# Designing a minibinder against a halobacterial response regulator

The target was a response regulator receiver protein from Halobacteria.

Target sequence: MNDHTPDEPVDVLLIEDNPGDVRLTQEAFRATESDISFRVISDGKDAAMYFRQPEDAEPCPDLVLLDLNLPRKDGLAVLEVLEEELDYPPPVLVLSSSSAEEDITASYASAANAYLTKPDAMPEFTSMAEAIERFWIDAAQQPPAPA

Starting binder sequence: HSEEEREREKREIEEELLERLAWQRERIRENLIEFMRERGLEDDEYLKQIVEDMERKIEEFQERAKRGDIDVKEEKRRFRREVAQVIISVILLR

Predicted structure:
């Protein structure tokens, strides 16, 4: 009905089991001053189930941040769900704590994946959040030019 | 609604989505060039290569569109990968 941009915040879903890394990531996004709804799923099986549910009241997130360092290699299982079971998977940025894990993930790249080494300090978390805001959130929310 | 009318409406929606993706690619390219200017990185060869890669992807999309080789779902996936690579490239230079 309305022609304006959506009033709702941009949905960022973090899949991360380390409470410290959750806190640092949330703080980095708060520093961007963007209107961001930040959700956390800490168990890879729960994350896979989240994407499998056909619920109209649970919108697809605008961005998924996925830590591969989940127990039982569940990070790869989540990527498989996103690649094989969704028609329009959300974009996924994969966070890895080692370059070997990054190489493995790149070999199994899904439709919307890229990955980076997980930040190890707050300034790097802040830089990550700022880049996501500038290049992902801004471009994804811009309306088409008027005809 | 005839089947012909539904097919026409589907094509119109797909064309609008593809025009939006083209516009979004251009917006991201502009944002990257402005980021480079803001940081004094206009001559950085790595970022220049990323801009050239984005321009090539735009040309490849146009080629697929001329042939009618367009799958909207796959084009959205390609776009998301391209954006993620820009983000990673910017983060790695910090």
């Amino acid at each position: 009905m309305n022609d304006h941009t959506p009033d709702e915040p941009v949905d960022v879903l973090l899949i991360e089991d380390n409470p410290g890394d959750v806190r640092l990531t949330q703080e980095a996004f708060r520093a961007t001053e963007s209107d961001i709804s930040f959700r956390v799923i800490s168990d890879g099986k729960d994350a896979a189930m989240y994407f499998r549910q056909p619920e109209d009241a649970e919108p697809c997130p605008d961005l998924v941040l996925l830590d591969l360092n989940l127990p039982r290699k569940d990070g790869l299982a989540v990527l498989e769900v996103l690649e094989e079971e969704l028609d329009y998977p959300p974009p996924v940025l994969v966070l890895s704590s080692s370059s070997a894990e990054e190489d493995i993930t790149a070999s199994y790249a899904s439709a919307a994946n890229a990955y980076l080494t997980k930040p190890d300090a707050m300034p790097e978390f802040t830089s990550m959040a700022e880049a996501i805001e500038r290049f992902w959130i801004d471009a994804a929310q811009q309306p088409p030019a008027p005809a | 609604h005839s089947e012909e009318e539904r097919e026409r409406e589907k094509r119109e929606i797909e064309e609008e989505l593809l025009e939006r993706l083209a516009w979004q690619r251009e917006r991201i390219r502009e944002n990257l060039i402005e980021f480079m200017r803001e940081r004094g990185l206009e001559d950085d060869e790595y970022l220049k290569q990323i801009v050239e890669d984005m321009e090539r992807k735009i040309e490849e999309f146009q080629e697929r569109a001329k042939r009618g080789d367009i799958d909207v779902k796959e084009e959205k996936r390609r776009f998301r990968r391209e954006v993620a690579q820009v983000i990673i490239s910017v983060i790695l230079l910090r």

However plausible, the structures and binding effects described here were computed, not measured.

## Step 1: R27Q, E38R, I87L

With R27Q, E38R and I87L in the binder, the modelled interface deteriorated sharply, and no reliable pose emerged. Binder Arg27 and Glu38 had formed salt bridges with target Asp138 and Arg134, respectively, while binder Ile87 had rested against target Ala131, Ile132, Phe135 and Trp136. Removing one charge, reversing another and reshaping a central side chain could each have contributed. The starting design remained the parent, the best design so far.

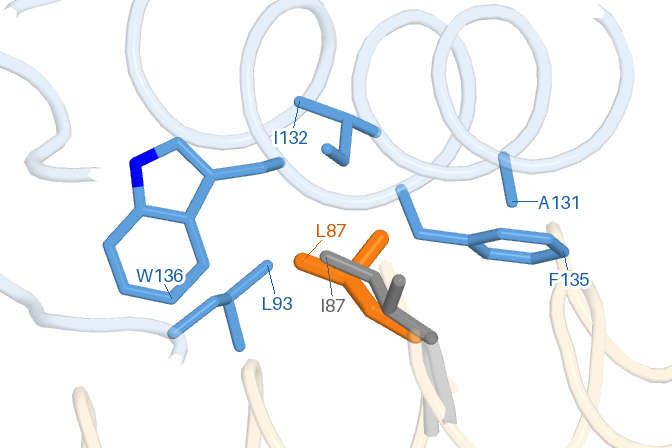
I87L overlaid on the parent's pose near target Ile132, Phe135 and Trp136, with the old side chain gray, the new one orange and target residues blue. Dashes in these pictures mark polar contacts in a single prediction; the description keeps to bonds found in a majority of the models.

## Step 2: W23Q, A84L, I91L

The substitutions W23Q, A84L and I91L improved the modelled interface and were carried forward. Binder Leu84 kept alanine's contact with target Ala114 and also reached Leu93. Binder Leu91 added target Leu116 and Ser127 to the existing contacts with Met128 and Ala131. This broader, mostly nonpolar packing probably outweighed the loss at binder position 23, where tryptophan had lain against target Gln142 and Pro143 but glutamine only grazed Pro144.

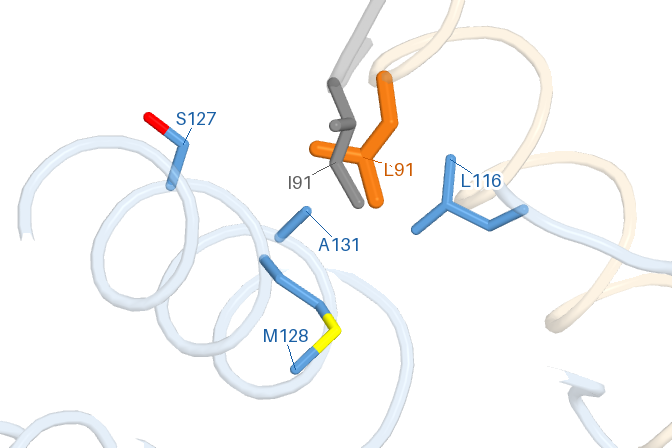
I91L beside target Leu116, Ser127, Met128 and Ala131.

## Step 3: Q23Y, I28F, V83W

The variant carrying Q23Y, I28F and V83W was far inferior by the score and was discarded. In the parent, binder Ile28 touched target Ala139, and binder Val83 touched target Trp136. Aromatic rings may have been too bulky for these sites, although without a trustworthy complex, crowding remained an inference.

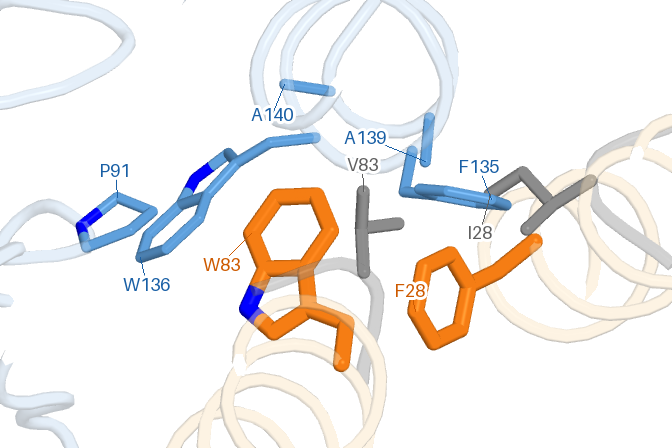
V83W and I28F with target Phe135, Trp136 and Ala139.

## Step 4: L17V, Q24E, I87E

After L17V, Q24E and I87E, the modelled interface deteriorated greatly, so the parent stayed. The variant could not be placed with confidence. Binder Ile87 had sat against target Ala131, Ile132 and Phe135, where a glutamate would probably shed water without finding a countercharge. The hydrogen bond from binder Gln24 to the backbone of target Ala140 may also have suffered.

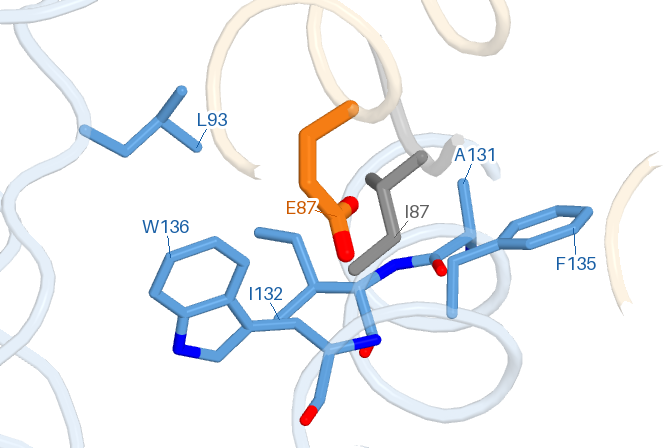
I87E among target Ala131, Ile132, Phe135 and Trp136.

## Step 5: I28K, V90I, L91F

Combining I28K, V90I and L91F gave a design much inferior by the score, and it was dropped. No dependable pose was found. Lysine brought charge to where binder Ile28 had met target Ala139. The other substitutions enlarged binder Val90, beside target Phe135, and binder Leu91, beside target Leu116 and Met128. Either charge or bulk could have been responsible.

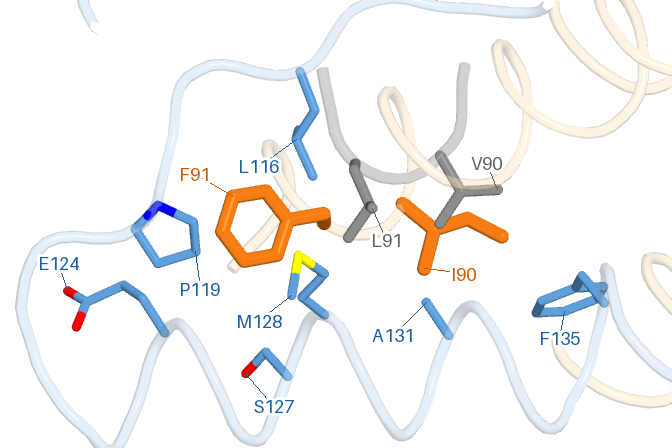
L91F and V90I near target Leu116, Met128, Ala131 and Phe135.

## Step 6: R27M, L84M, L91E

R27M, L84M and L91E made the modelled interface deteriorate and were not kept. Binder Met27 touched target Ala139 and Gln142 but lacked the salt bridge to Asp138. Binder Met84 gained contact with target Trp136, and binder Glu91 hydrogen-bonded to target Ser127 and the Met128 backbone. These gains apparently did not repay the lost ion pair or the cost of placing a carboxylate on a largely nonpolar surface.

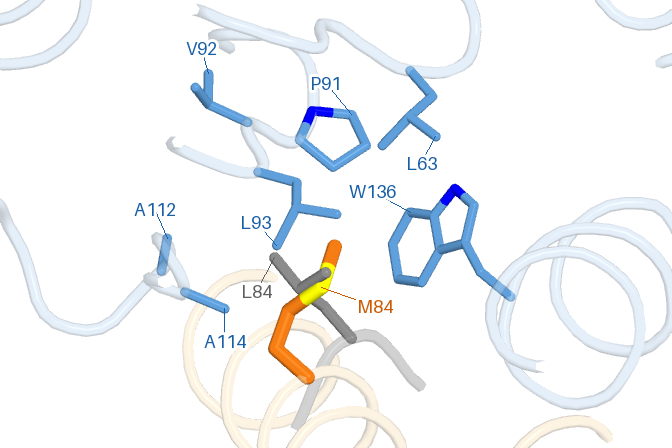
L84M with target Leu93, Ala114 and Trp136.

## Step 7: R77A, V83W, V86L

By the score, R77A, V83W and V86L were far inferior to the parent, which was retained. Binder Arg77 had no steady partner, whereas binder Val83 and Val86 had met target Trp136 and Phe135, respectively. As in step 3, a design containing Trp83 lacked a credible pose, suggesting limited room there, though this substitution was never tested alone.

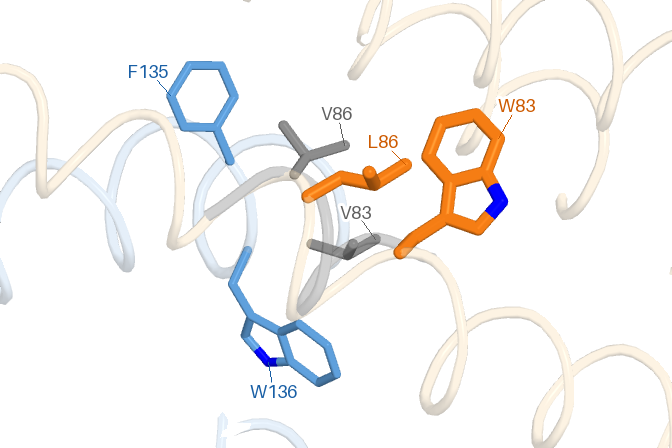
V83W and V86L overlaid on the parent's pose beside target Phe135 and Trp136.

## Step 8: N31I, L84R, L91R

The modelled interface deteriorated severely with N31I, L84R and L91R, and the parent stood. The variant's position was uncertain, but isoleucine could not reproduce the side-chain hydrogen bonds from binder Asn31 to target Asp138 and the Arg134 backbone. The arginines also replaced both leucines introduced in step 2, probably spoiling their hydrophobic packing.

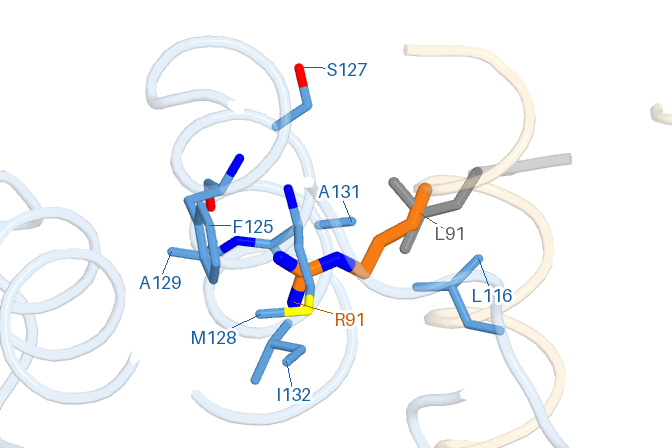
L91R superimposed on the parent's pose near target Leu116, Ser127, Met128 and Ala131.

## Step 9: R20Y, I87D, I88D

R20Y, I87D and I88D proved greatly inferior by the score and were set aside. No convincing complex was predicted. Binder Arg20 had made no steady contact, but binder Ile87 had covered target Ala131, Ile132 and Phe135, and binder Ile88 had covered target Leu93, Ala114 and Tyr115. Short, charged aspartates on this hydrophobic patch were the likeliest cause.

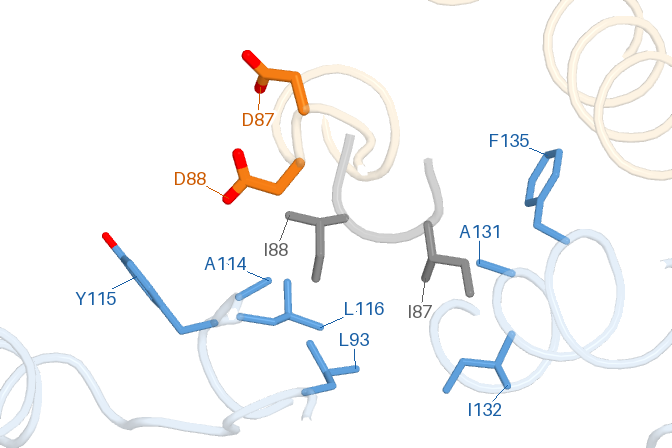
I88D and I87D laid onto the parent's pose with target Leu93, Ala114, Tyr115, Ile132 and Phe135.

## Step 10: R27Y, N31Y, K73V

Introducing R27Y, N31Y and K73V caused a large deterioration of the modelled interface, leaving the parent in place. The pose was again unreliable. Binder Arg27 and Asn31 had both engaged target Asp138, and bulky, neutral tyrosines probably could not preserve that polar arrangement. Valine may also have been too short to replace binder Lys73 against target Tyr88.

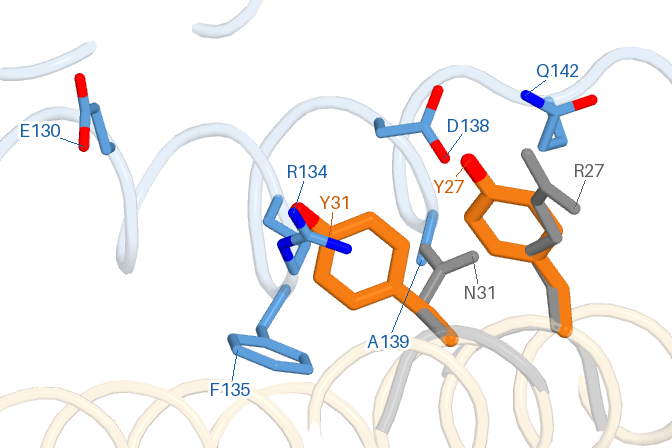
N31Y and R27Y overlaid on the parent's pose near target Arg134, Phe135 and Asp138.

## Step 11: R27Q, D71E, L84V

The design with R27Q, D71E and L84V was inferior by the score and was not adopted. Binder Val84 still touched target Leu93 and Ala114, and binder position 71 had no steady contact before or after. Binder Gln27 stayed against target Ala139 but lost the salt bridge to Asp138. Together with step 6, this suggested that the arginine's charge mattered.

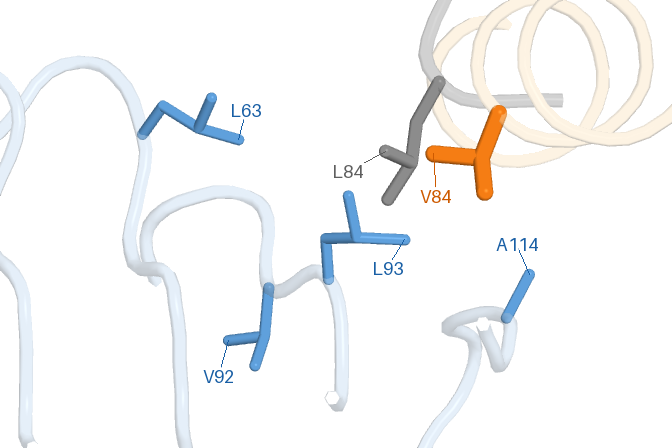
L84V beside target Leu63, Val92, Leu93 and Ala114.

## Step 12: I28V, K76R, L92R

The variant carrying I28V, K76R and L92R was superior by the score and became the parent. Binder Val28 preserved the contact with target Ala139. Binder Arg76 lost lysine's hydrogen bond to target Asn2, while binder Arg92 brushed target Tyr115, where leucine had made no steady contact. These changes did not readily explain the gain.

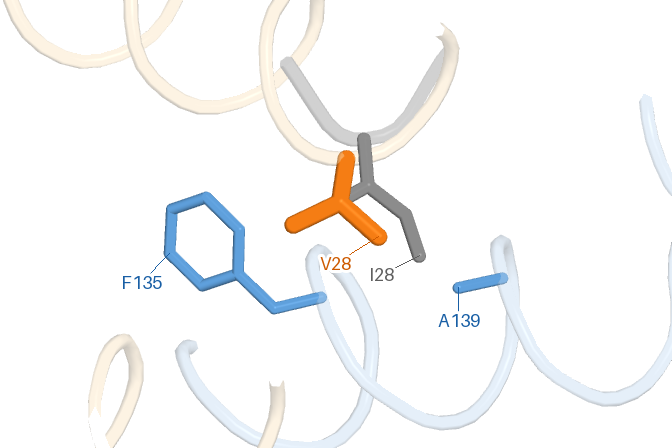
I28V with target Phe135 and Ala139.

## Step 13: Q24K, F35W, R80L

With Q24K, F35W and R80L, the modelled interface improved, and all three were kept. Binder Gln24 had only skimmed the target in this parent, whereas Lys24 hydrogen-bonded to the backbone of target Asp138, Ala139 and Gln141. Exposed carbonyls at a helix end generally suit a positive side chain.

Binder Leu80 gave up arginine's hydrogen bond to the backbone of target Pro89, but kept target Pro91 and Trp136 and added Ala139 and Ala140, plausibly a better nonpolar match. Binder Trp35 lay against target Arg134 and Phe135, as phenylalanine had. Elsewhere, binder Arg76 gained a hydrogen bond to the backbone of target Ala140.

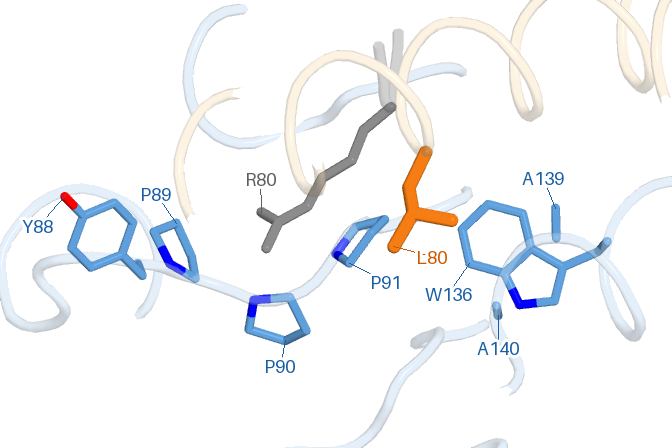
R80L among target Pro89, Pro91, Trp136, Ala139 and Ala140.

## Step 14: R20Y, K73R, R81L

R20Y, K73R and R81L yielded a new parent, superior by the score. Binder Tyr20 retained arginine's contact with target Pro143, added Gln142, and hydrogen-bonded to the backbone of target Gln141 and Gln142. Its acceptance here supported blaming the aspartates in step 9.

Binder Arg73 reached target Met1 and Tyr88, where lysine had lacked a steady partner. Binder position 81 exchanged target Asn113 for Pro91 and Ala112, nonpolar neighbours suited to leucine. Meanwhile, binder Lys24 traded its bonds to target Ala139 and Gln141 for a salt bridge with Asp138. No single substitution could be credited.

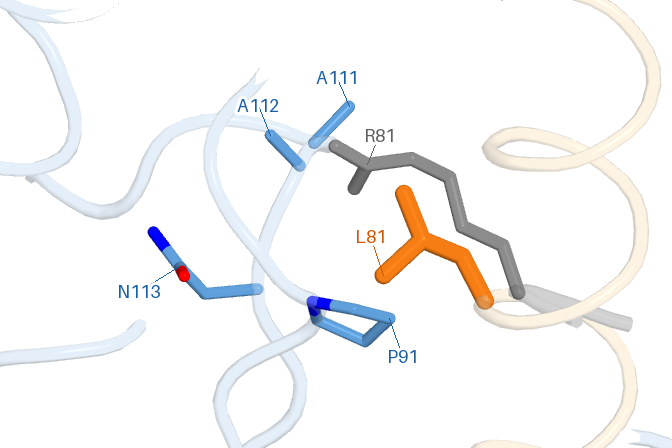
R81L beside target Pro91, Ala111, Ala112 and Asn113.

## Step 15: L32E, E34Y, R73Y

After L32E, E34Y and R73Y, the modelled interface deteriorated steeply, and the parent was retained. The variant had no reliable placement. Binder Leu32 had leaned on target Phe135, probably a poor neighbour for glutamate. Replacing binder Arg73 may also have disturbed contacts with target Met1 and Tyr88, while binder Glu34 had only grazed target Arg134.

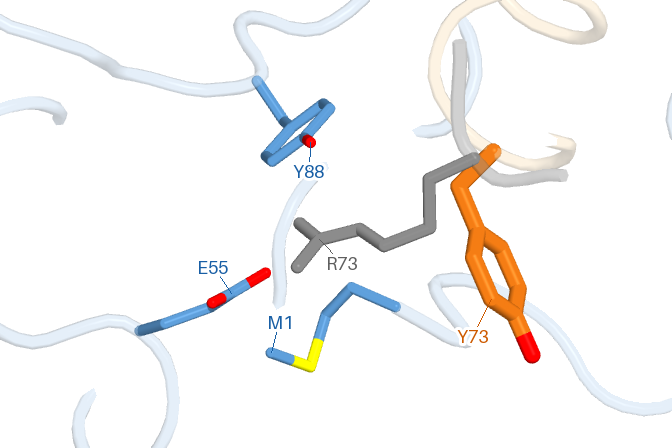
R73Y overlaid on the parent's pose near target Met1, Glu55 and Tyr88.

## What the predictions favored

The best design came from step 14 and combined the substitutions of steps 2, 12, 13 and 14. It was far superior to the start by the score, with a confidently predicted interface.

Final binder sequence: HSEEEREREKREIEEELLEYLAQKRERVRENLIEWMRERGLEDDEYLKQIVEDMERKIEEFQERAKRGDIDVREERRRFLLEVLQVIISVLRLR

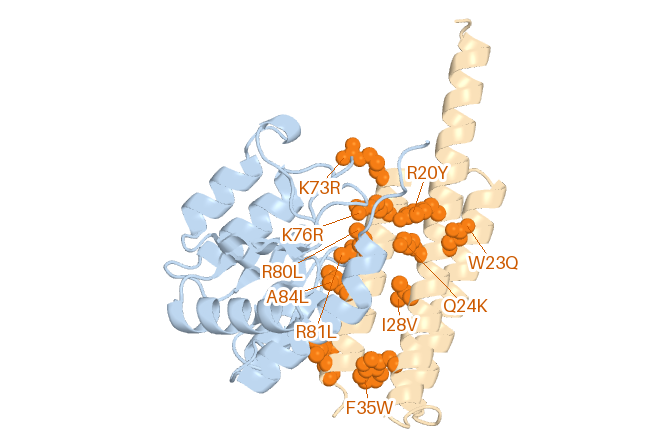
The final complex, with the target pale blue, the binder pale orange and side chains differing from the start as orange spheres.

Because substitutions came in groups, preferences at single positions remained inferences. The predictions favored an aliphatic face on the binder's third helix: leucines at 80, 81, 84 and 91, isoleucines at 87 and 88, and compact valines at 83, 86 and 90. This face covered target Pro91, the strand residues Leu93, Ala114 and Leu116, and the helix bearing Phe135 and Trp136. Binder Leu32 and Trp35 added hydrophobic cover for target Phe135.

Around that core, the predictions favored matched polar partners: binder Lys24 and Arg27 for target Asp138, binder Asn31 and Glu38 for target Arg134, and binder Arg92 for target Glu102. Binder Tyr20 and Arg76 supplied hydrogen bonds to the target backbone from Ala140 to Gln142.

The predictions disfavored designs that put charge at binder positions 28, 32, 84, 87, 88 or 91, introduced aromatic bulk at 28, 83 or 91, or gave up Arg27 or Asn31.